The target is a STAS domain-containing protein from Ignavibacteriota.

Target sequence: MRAVIENFEKLLVNDIVIEVVNLTRATHNEADQLKKNLDASIENNEKKIIVDLSHCEFIDPTFLGVLVLALKSIAKIGGDIRLVKPDQTLKDLTGKNGTLNVFNIYESVNEAVKSFEIKGDQNYYLGNGAPLLI

Starting minibinder sequence: SLSDESLDGLDDEEYKEFKKYYEENKDKFPKEIQETKTDQLIIQNLIALAFLYMRLEEAEAEGDKEKAKRAREIMEKAKEKVQELVRMPGDLSN

Predicted structure:
Amino acid sequence: MRAVIENFEKLLVNDIVIEVVNLTRATHNEADQLKKNLDASIENNEKKIIVDLSHCEFIDPTFLGVLVLALKSIAKIGGDIRLVKPDQTLKDLTGKNGTLNVFNIYESVNEAVKSFEIKGDQNYYLGNGAPLLI
Amino acid sequence: SLSDESLDGLDDEEYKEFKKYYEENKDKFPKEIQETKTDQLIIQNLIALAFLYMRLEEAEAEGDKEKAKRAREIMEKAKEKVQELVRMPGDLSN
């Protein structure tokens, strides 16, 4: 039997939460679960969140709305939500007139993580504090 | 729907079409993210961006460069409004 891949996977790199969106089509059907996940992180005072959209080939306004309102919520605790850009089929969302340009958007998880490290020379850490060299 | 200067570039017919599209889509958003007027205005502009994207695609398919340019200009204002509202420290007054 094939392994079941969860629609959302949470990774922790040091104090950075990475919410991986394992959806080709991210729509209103999944918006409530995204909201629950982001709300839980914000309530836990997790101020550095990356939402990885790189698997997404379609994102509807409802899913985007949850992301944007979560951005507003995290800003109240001094945090930010940053994105890994969706599949190239959605380049119009990230282009000059793209809806996702309200966010800081990066080409990869690595670049998004580096964006949170002000000094730019930080190593990633495992959940036990050990450095993760990349 | 709330008064929204970012959409002033829509003519009366376009605005009526937008309002129909807005009413058809606003209830797809979780109720918990529509509690304040600021949040409702953010959602309205996001729905407007989706509406304008469809109009831009139509204009480009028709080869109507002026319609496409106008749609893009309104989209930019709606995007800027969302960015402004997301960073606003308080809620809009009733």

All structures here are modeled, and the effects on binding are estimates drawn from them, untested by experiment.

Trial 1. Ala50, in the binder's third helix, has no consistent contact with the target. Does the Ala50→Met variant retain less predicted affinity than the starting design?

Prediction: No, it holds far more and becomes the working design. Met50 only grazes target Pro61, Asn97 and Thr99, but the binder repositions, bringing its Pro30, Ile33 and Tyr53 against target Gly65, Val68 and Asn97, respectively. The gain may owe more to this new seating than to methionine's own contacts.

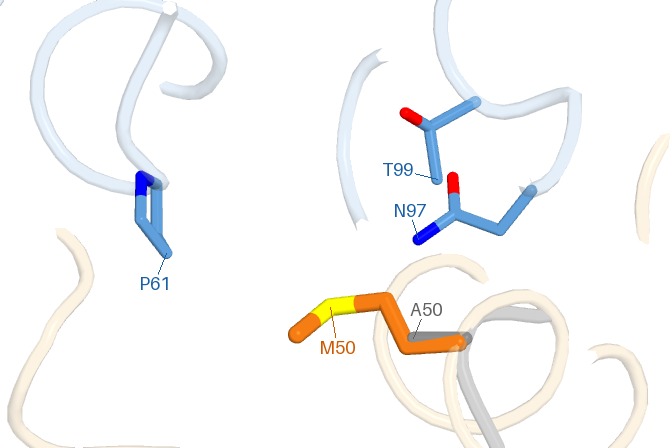
Ala50→Met, with the old binder overlaid on the new pose, the old side chain gray, the new one orange, and target Pro61, Asn97 and Thr99 blue. These views use one predicted model apiece and draw its polar contacts as dashes; the text follows the consensus of the predictions, so the two can differ.

Trial 2. Leu49, in the same binder helix, rests on target Thr99. Is the binder expected to be worse than the working design after Leu49→Asn?

Prediction: Yes, far worse. Asn49 merely brushes target Gly98, Asn101 and Val102. A small polar amide probably cannot replace leucine's hydrophobic packing.

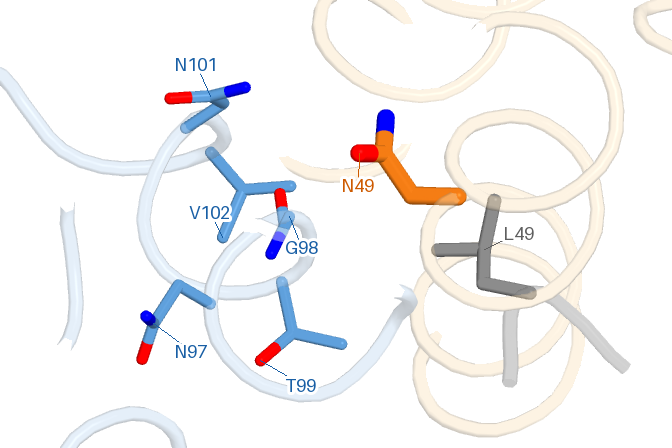
Leu49→Asn beside target Gly98, Thr99, Asn101 and Val102.

Trial 3. Gln83, in the binder's fourth helix, lies against target Val102 and hydrogen-bonds to its backbone. Is the Gln83→Tyr version a better binder than the working design?

Prediction: No, it is modeled as a much poorer one. Tyr83 loses the hydrogen bond and only skims target Val102 and Phe103. The rigid ring likely cannot reach the backbone as the flexible amide does.

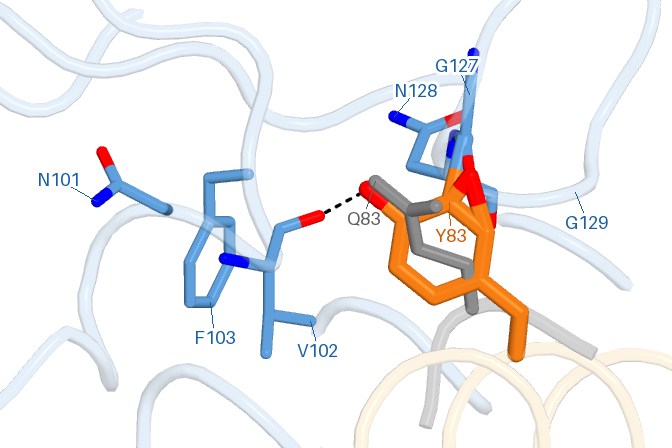
Gln83→Tyr near target Asn101, Val102 and Phe103.

Trial 4. Binder Phe29, in a loop, contacts target Pro61 and Leu64, while Tyr53, in the third helix, meets target Leu93, Lys96 and Asn97. Where does Phe29→Ala with Tyr53→Gln belong: stronger binder, weaker binder or no change?

Prediction: Weaker than the working design, by a large computed margin. The binder shifts, with Ala29 against target Thr62 and Gln53 hydrogen-bonded to target Asp92. Lost aromatic packing is a plausible cause, though this trial cannot divide the blame.

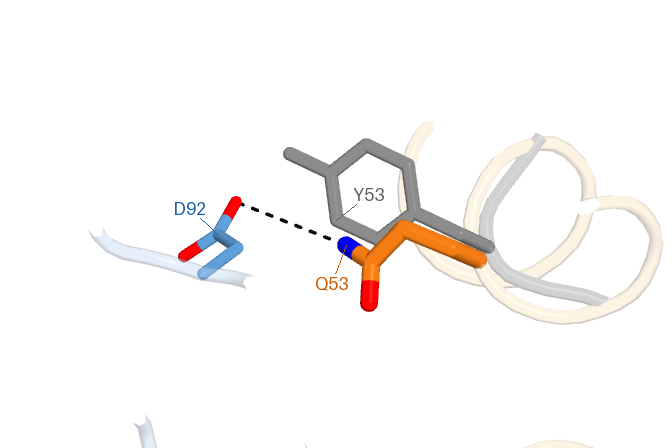
Tyr53→Gln and target Asp92, with the old binder overlaid on the new pose.

Trial 5. Phe29→Glu changes only the binder ring that touches target Pro61 and Leu64. Does this variant retain less affinity than the working design?

Prediction: Yes, it is expected to retain far less. Glu29 sits against target Thr62 in an altered pose, and binder Lys28 loses its contact with target Pro61 and a backbone hydrogen bond to Thr62. A carboxylate seems ill suited to this nonpolar patch.

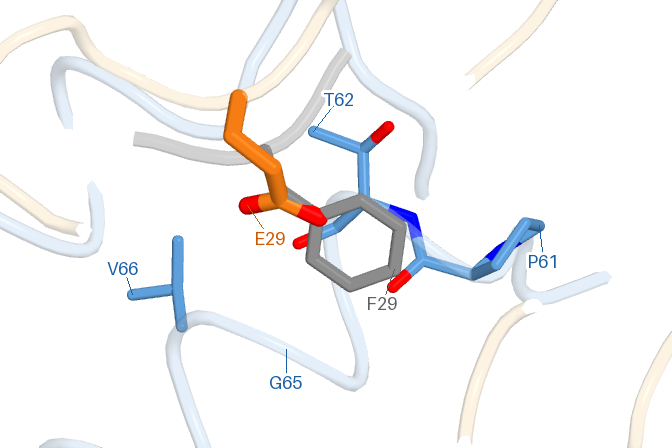
Phe29→Glu near target Pro61, Thr62, Gly65 and Val66, with the old binder overlaid on the new pose.

Trial 6. Binder Val82 and Gln83, in the fourth helix, both touch target Val102, and Gln83 also bonds to its backbone. Is the binder worse than the working design after Val82→Ile and Gln83→Tyr?

Prediction: Yes, modeled binding is much worse. Ile82 stays on target Val102, while Tyr83 lies against Ala130 and Pro131 near the target's C-terminus. Gln83→Tyr is already costly alone, so it could explain the drop, and isoleucine does not rescue it.

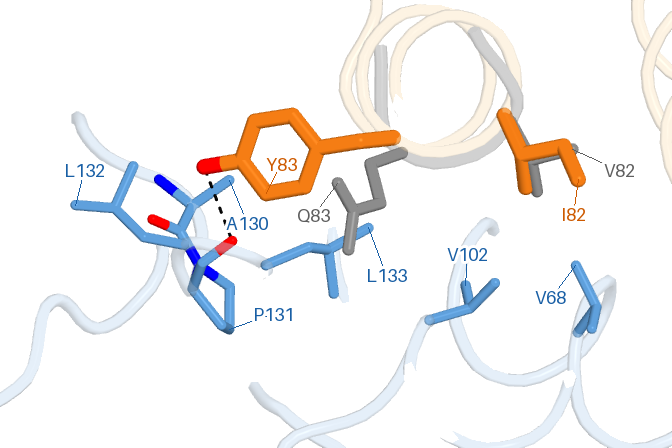
Val82→Ile and Gln83→Tyr near target Val102, Ala130 and Pro131, with the old binder overlaid on the new pose.

Trial 7. Arg87, in the binder's fourth helix, forms a salt bridge with target Asp80. Would Arg87→Asp make a better binder than the working design?

Prediction: No, a far poorer one is predicted. Asp87 finds no lasting contact, and the binder moves, breaking its Lys28 contacts with target Pro61 and Thr62. Repulsion from target Asp80 may matter more than the missing bridge itself.

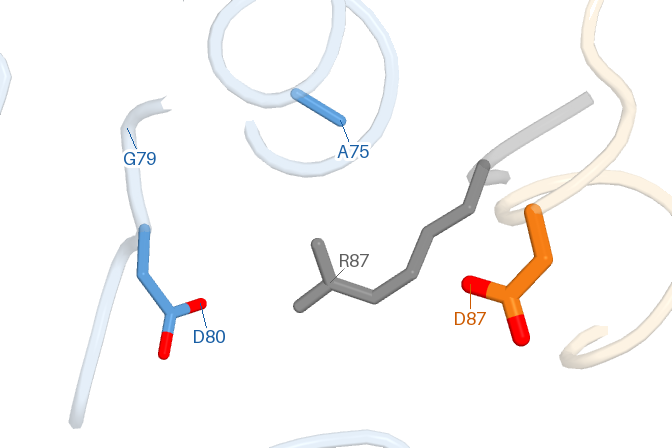
Arg87→Asp with target Ala75, Gly79 and Asp80.

Trial 8. On the same binder helix, Gln83 bonds to target Val102 and Val86 leans on target Leu71 and Lys72. Does Gln83→Met with Val86→Leu count as stronger, weaker or unchanged?

Prediction: Much weaker in computed binding than the working design. The pose is too uncertain for contacts to explain the result. Methionine lacks glutamine's amide and leucine is bulkier than valine, but either cause is conjecture.

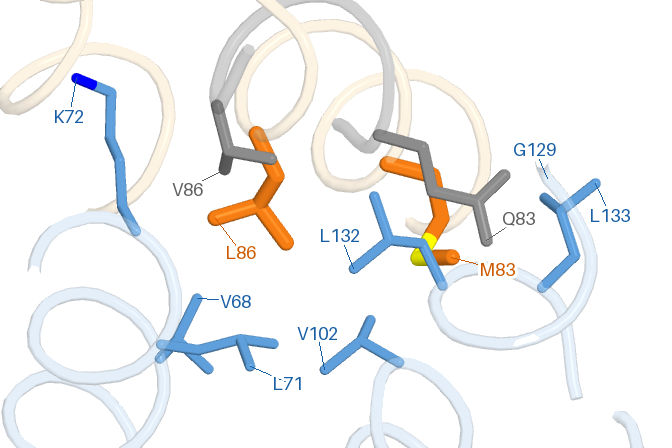
Gln83→Met and Val86→Leu with target Val68, Leu71, Lys72 and Val102.

Trial 9. The ring of binder Tyr53 lies against target Leu93, Lys96 and Asn97. Does the Tyr53→Ile variant keep less affinity than the working design?

Prediction: No, its predicted affinity is about the same, and Tyr53 stays. Ile53 touches target Gly98 instead, and binder Asp91 loses its salt bridge to target Lys72. A branched hydrophobic side chain apparently serves about as well as the ring.

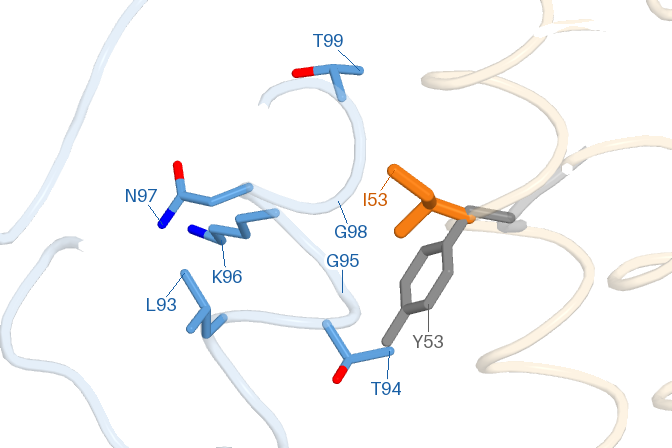
Tyr53→Ile beside the target stretch from Leu93 to Thr99.

Trial 10. Binder Pro30, in a loop, sits on target Thr62 and Gly65, and Gln83 bonds to target Val102. Do Pro30→Thr and Gln83→Phe leave the binder worse than the working design?

Prediction: Yes, it is expected to bind far worse. In a shifted pose, Thr30 scarcely reaches target Asp32, and Phe83 touches target Val102 without a hydrogen bond. This fits a need for glutamine's amide, although losing proline's rigidity could also contribute.

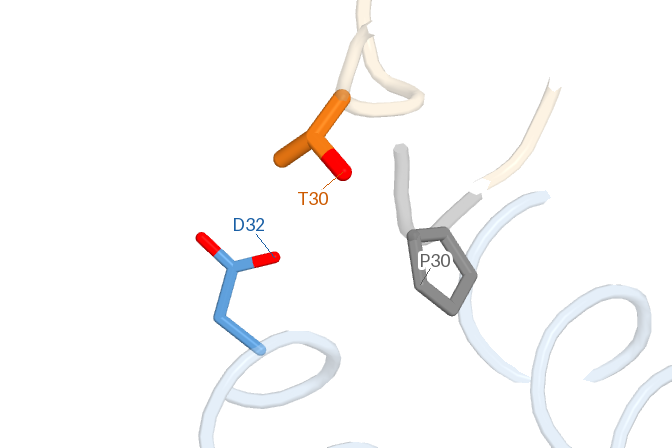
Pro30→Thr and target Asp32, with the old binder overlaid on the new pose.

Trial 11. In the binder's third helix, Asp39 makes a salt bridge with target Lys72 and Leu49 rests on target Thr99. Is the version with Asp39→Asn and Leu49→Met a better binder than the working design?

Prediction: Yes, it is modeled as better, and both substitutions are carried forward. Asn39 meets target Leu69, while Met49 spans target Gly98 and Thr99. Unlike asparagine at position 49, flexible methionine may preserve and extend the nonpolar packing, but neither substitution can be credited alone.

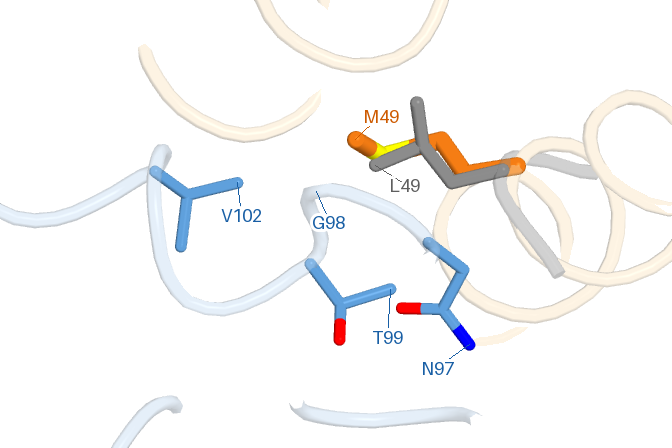
Leu49→Met beside target Asn97, Gly98, Thr99 and Val102.

Trial 12. Glu32, in the binder's second helix, makes only glancing contact with target Lys35 and Leu69. How should Glu32→Trp be classed: stronger, weaker or no change?

Prediction: Essentially no change in computed binding, so the working design keeps Glu32. Trp32 settles against target Lys35 and Val66, but binder Lys28 loses a backbone hydrogen bond to target Thr62, and binder Pro30 leaves target Gly65. Gains and losses may cancel.

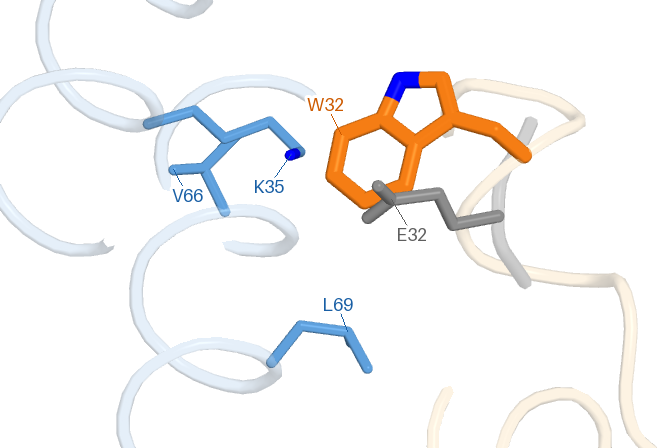
Glu32→Trp with target Lys35, Val66 and Leu69.

Trial 13. Lys79, in the binder's fourth helix, runs along target Asn101 and Val102. Does the Lys79→Leu variant hold less affinity than the working design?

Prediction: Yes, far less is expected. Leu79 contacts target Asn97 instead, and the binder shifts, pulling its Lys28 off target Pro61 and Thr62. Lysine's reach or charged tip may help maintain a pose that leucine cannot.

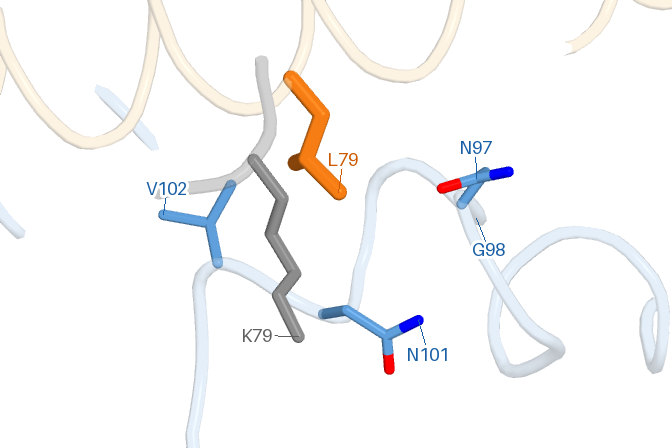
Lys79→Leu near target Asn97, Gly98, Asn101 and Val102.

Trial 14. Asp91, in a loop near the binder's C-terminus, forms a salt bridge with target Lys72. Is the binder worse than the working design after Asp91→Tyr?

Prediction: No, modeled binding is about the same, and Asp91 is retained. Tyr91 has no stable partner on the target. The bridge probably adds little, as is common for exposed charge pairs.

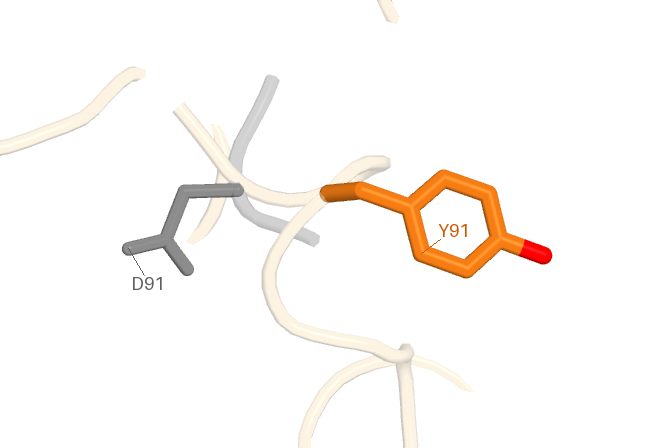
Asp91→Tyr, with the old binder overlaid on the new pose and no target residue near enough to draw.

Trial 15. Lys28, in the binder's first helix, touches target Pro61 and hydrogen-bonds through its backbone to target Thr62. Does Lys28→Gln give a better binder than the working design?

Prediction: No, they are predicted to be on par, so Lys28 remains. Gln28 keeps the same packing and hydrogen bonds, presumably because main-chain bonding does not require lysine's charge.

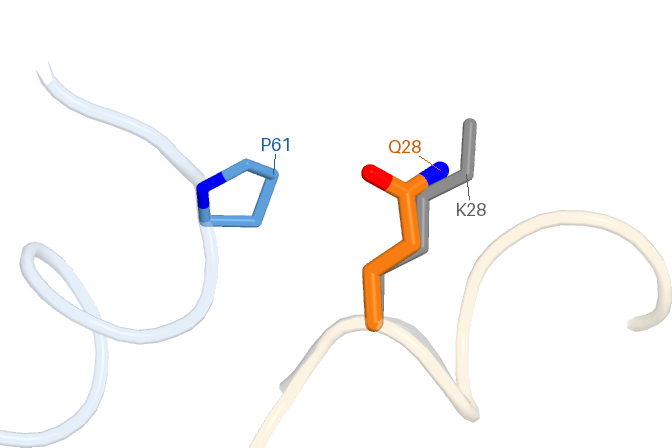
Lys28→Gln beside target Pro61.

Trial 16. Binder Phe29 now lies on target Pro61 and Gly65, and Tyr53 on target Leu93, Lys96 and Asn97. Which describes Phe29→Tyr with Tyr53→Arg: stronger binder, weaker binder or no change?

Prediction: Far weaker in modeled binding than the working design. Tyr29 keeps the ring's contacts and adds a hydrogen bond to the backbone of target Pro61, while Arg53 moves to target Asp92. Burying a hydroxyl or bringing positive charge near target Lys96 could be costly, but neither substitution is tested separately.

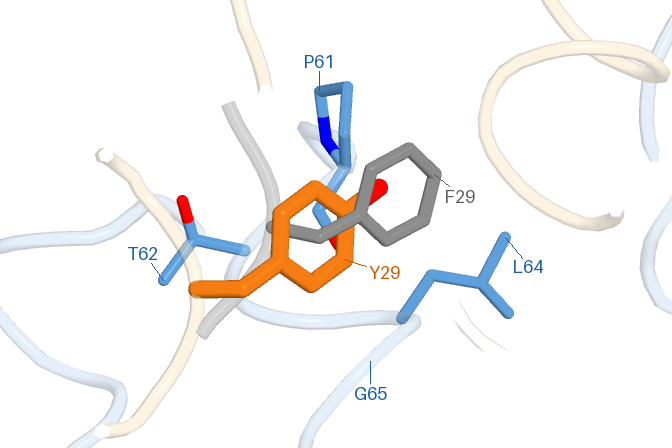
Phe29→Tyr with target Pro61, Thr62, Leu64 and Gly65.

Trial 17. Ile33, in the binder's second helix, contacts target Leu69. Does the Ile33→Phe variant retain less affinity than the working design?

Prediction: No, it is expected to hold more, and the substitution is kept. Phe33 covers target Gly65, Val68 and Leu69, likely because glycine leaves room on that helix for a broad ring. The gain comes even though binder Arg87 loses its salt bridge to target Asp80.

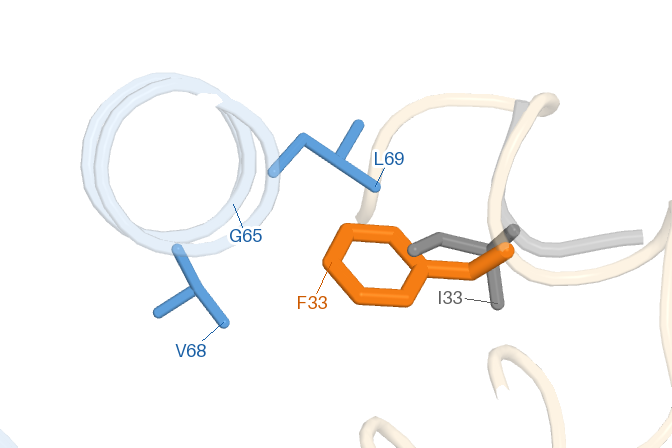
Ile33→Phe against target Gly65, Val68 and Leu69.

The best design of the series carries Ile33→Phe, Asp39→Asn, Leu49→Met and Ala50→Met. It is predicted to bind far better than the start, and its interface is modeled with confidence.

Final sequence: SLSDESLDGLDDEEYKEFKKYYEENKDKFPKEFQETKTNQLIIQNLIAMMFLYMRLEEAEAEGDKEKAKRAREIMEKAKEKVQELVRMPGDLSN

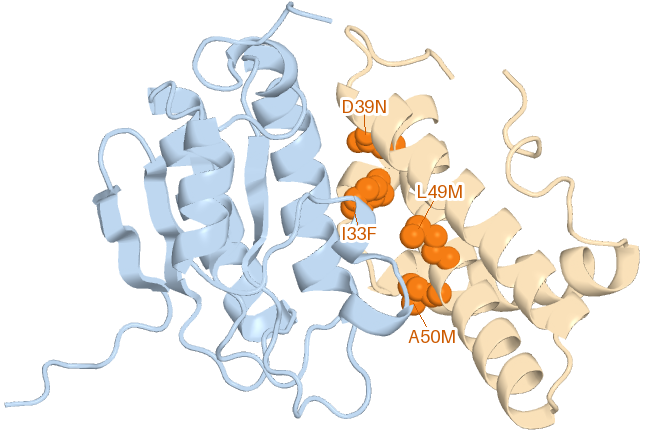
The final complex, with the target pale blue, the binder pale orange and side chains that differ from the start as orange spheres.

What does this target want from a binder?

The predictions favor nonpolar coverage of the target's helical surface from Pro61 to Leu69, supplied by binder Phe29, Pro30, Phe33 and Leu46. Near target Gly98 and Thr99, they favor methionine over alanine at binder position 50 and a hydrophobic residue at 49, where methionine is tested only alongside Asn39. At target Asn101 and Val102, they favor the binder's long Lys79 and the backbone-bonding amide of Gln83. Binder Asn39, Ile42 and Val86 gather around target Lys72, though their individual contributions are untested.

Taken singly, glutamine at binder position 28, tryptophan at 32, isoleucine at 53 and tyrosine at 91 make little predicted difference. The predictions argue against an acidic residue at 29 or 87, asparagine at 49 and leucine at 79, and every variant that replaces Gln83 is expected to bind far worse.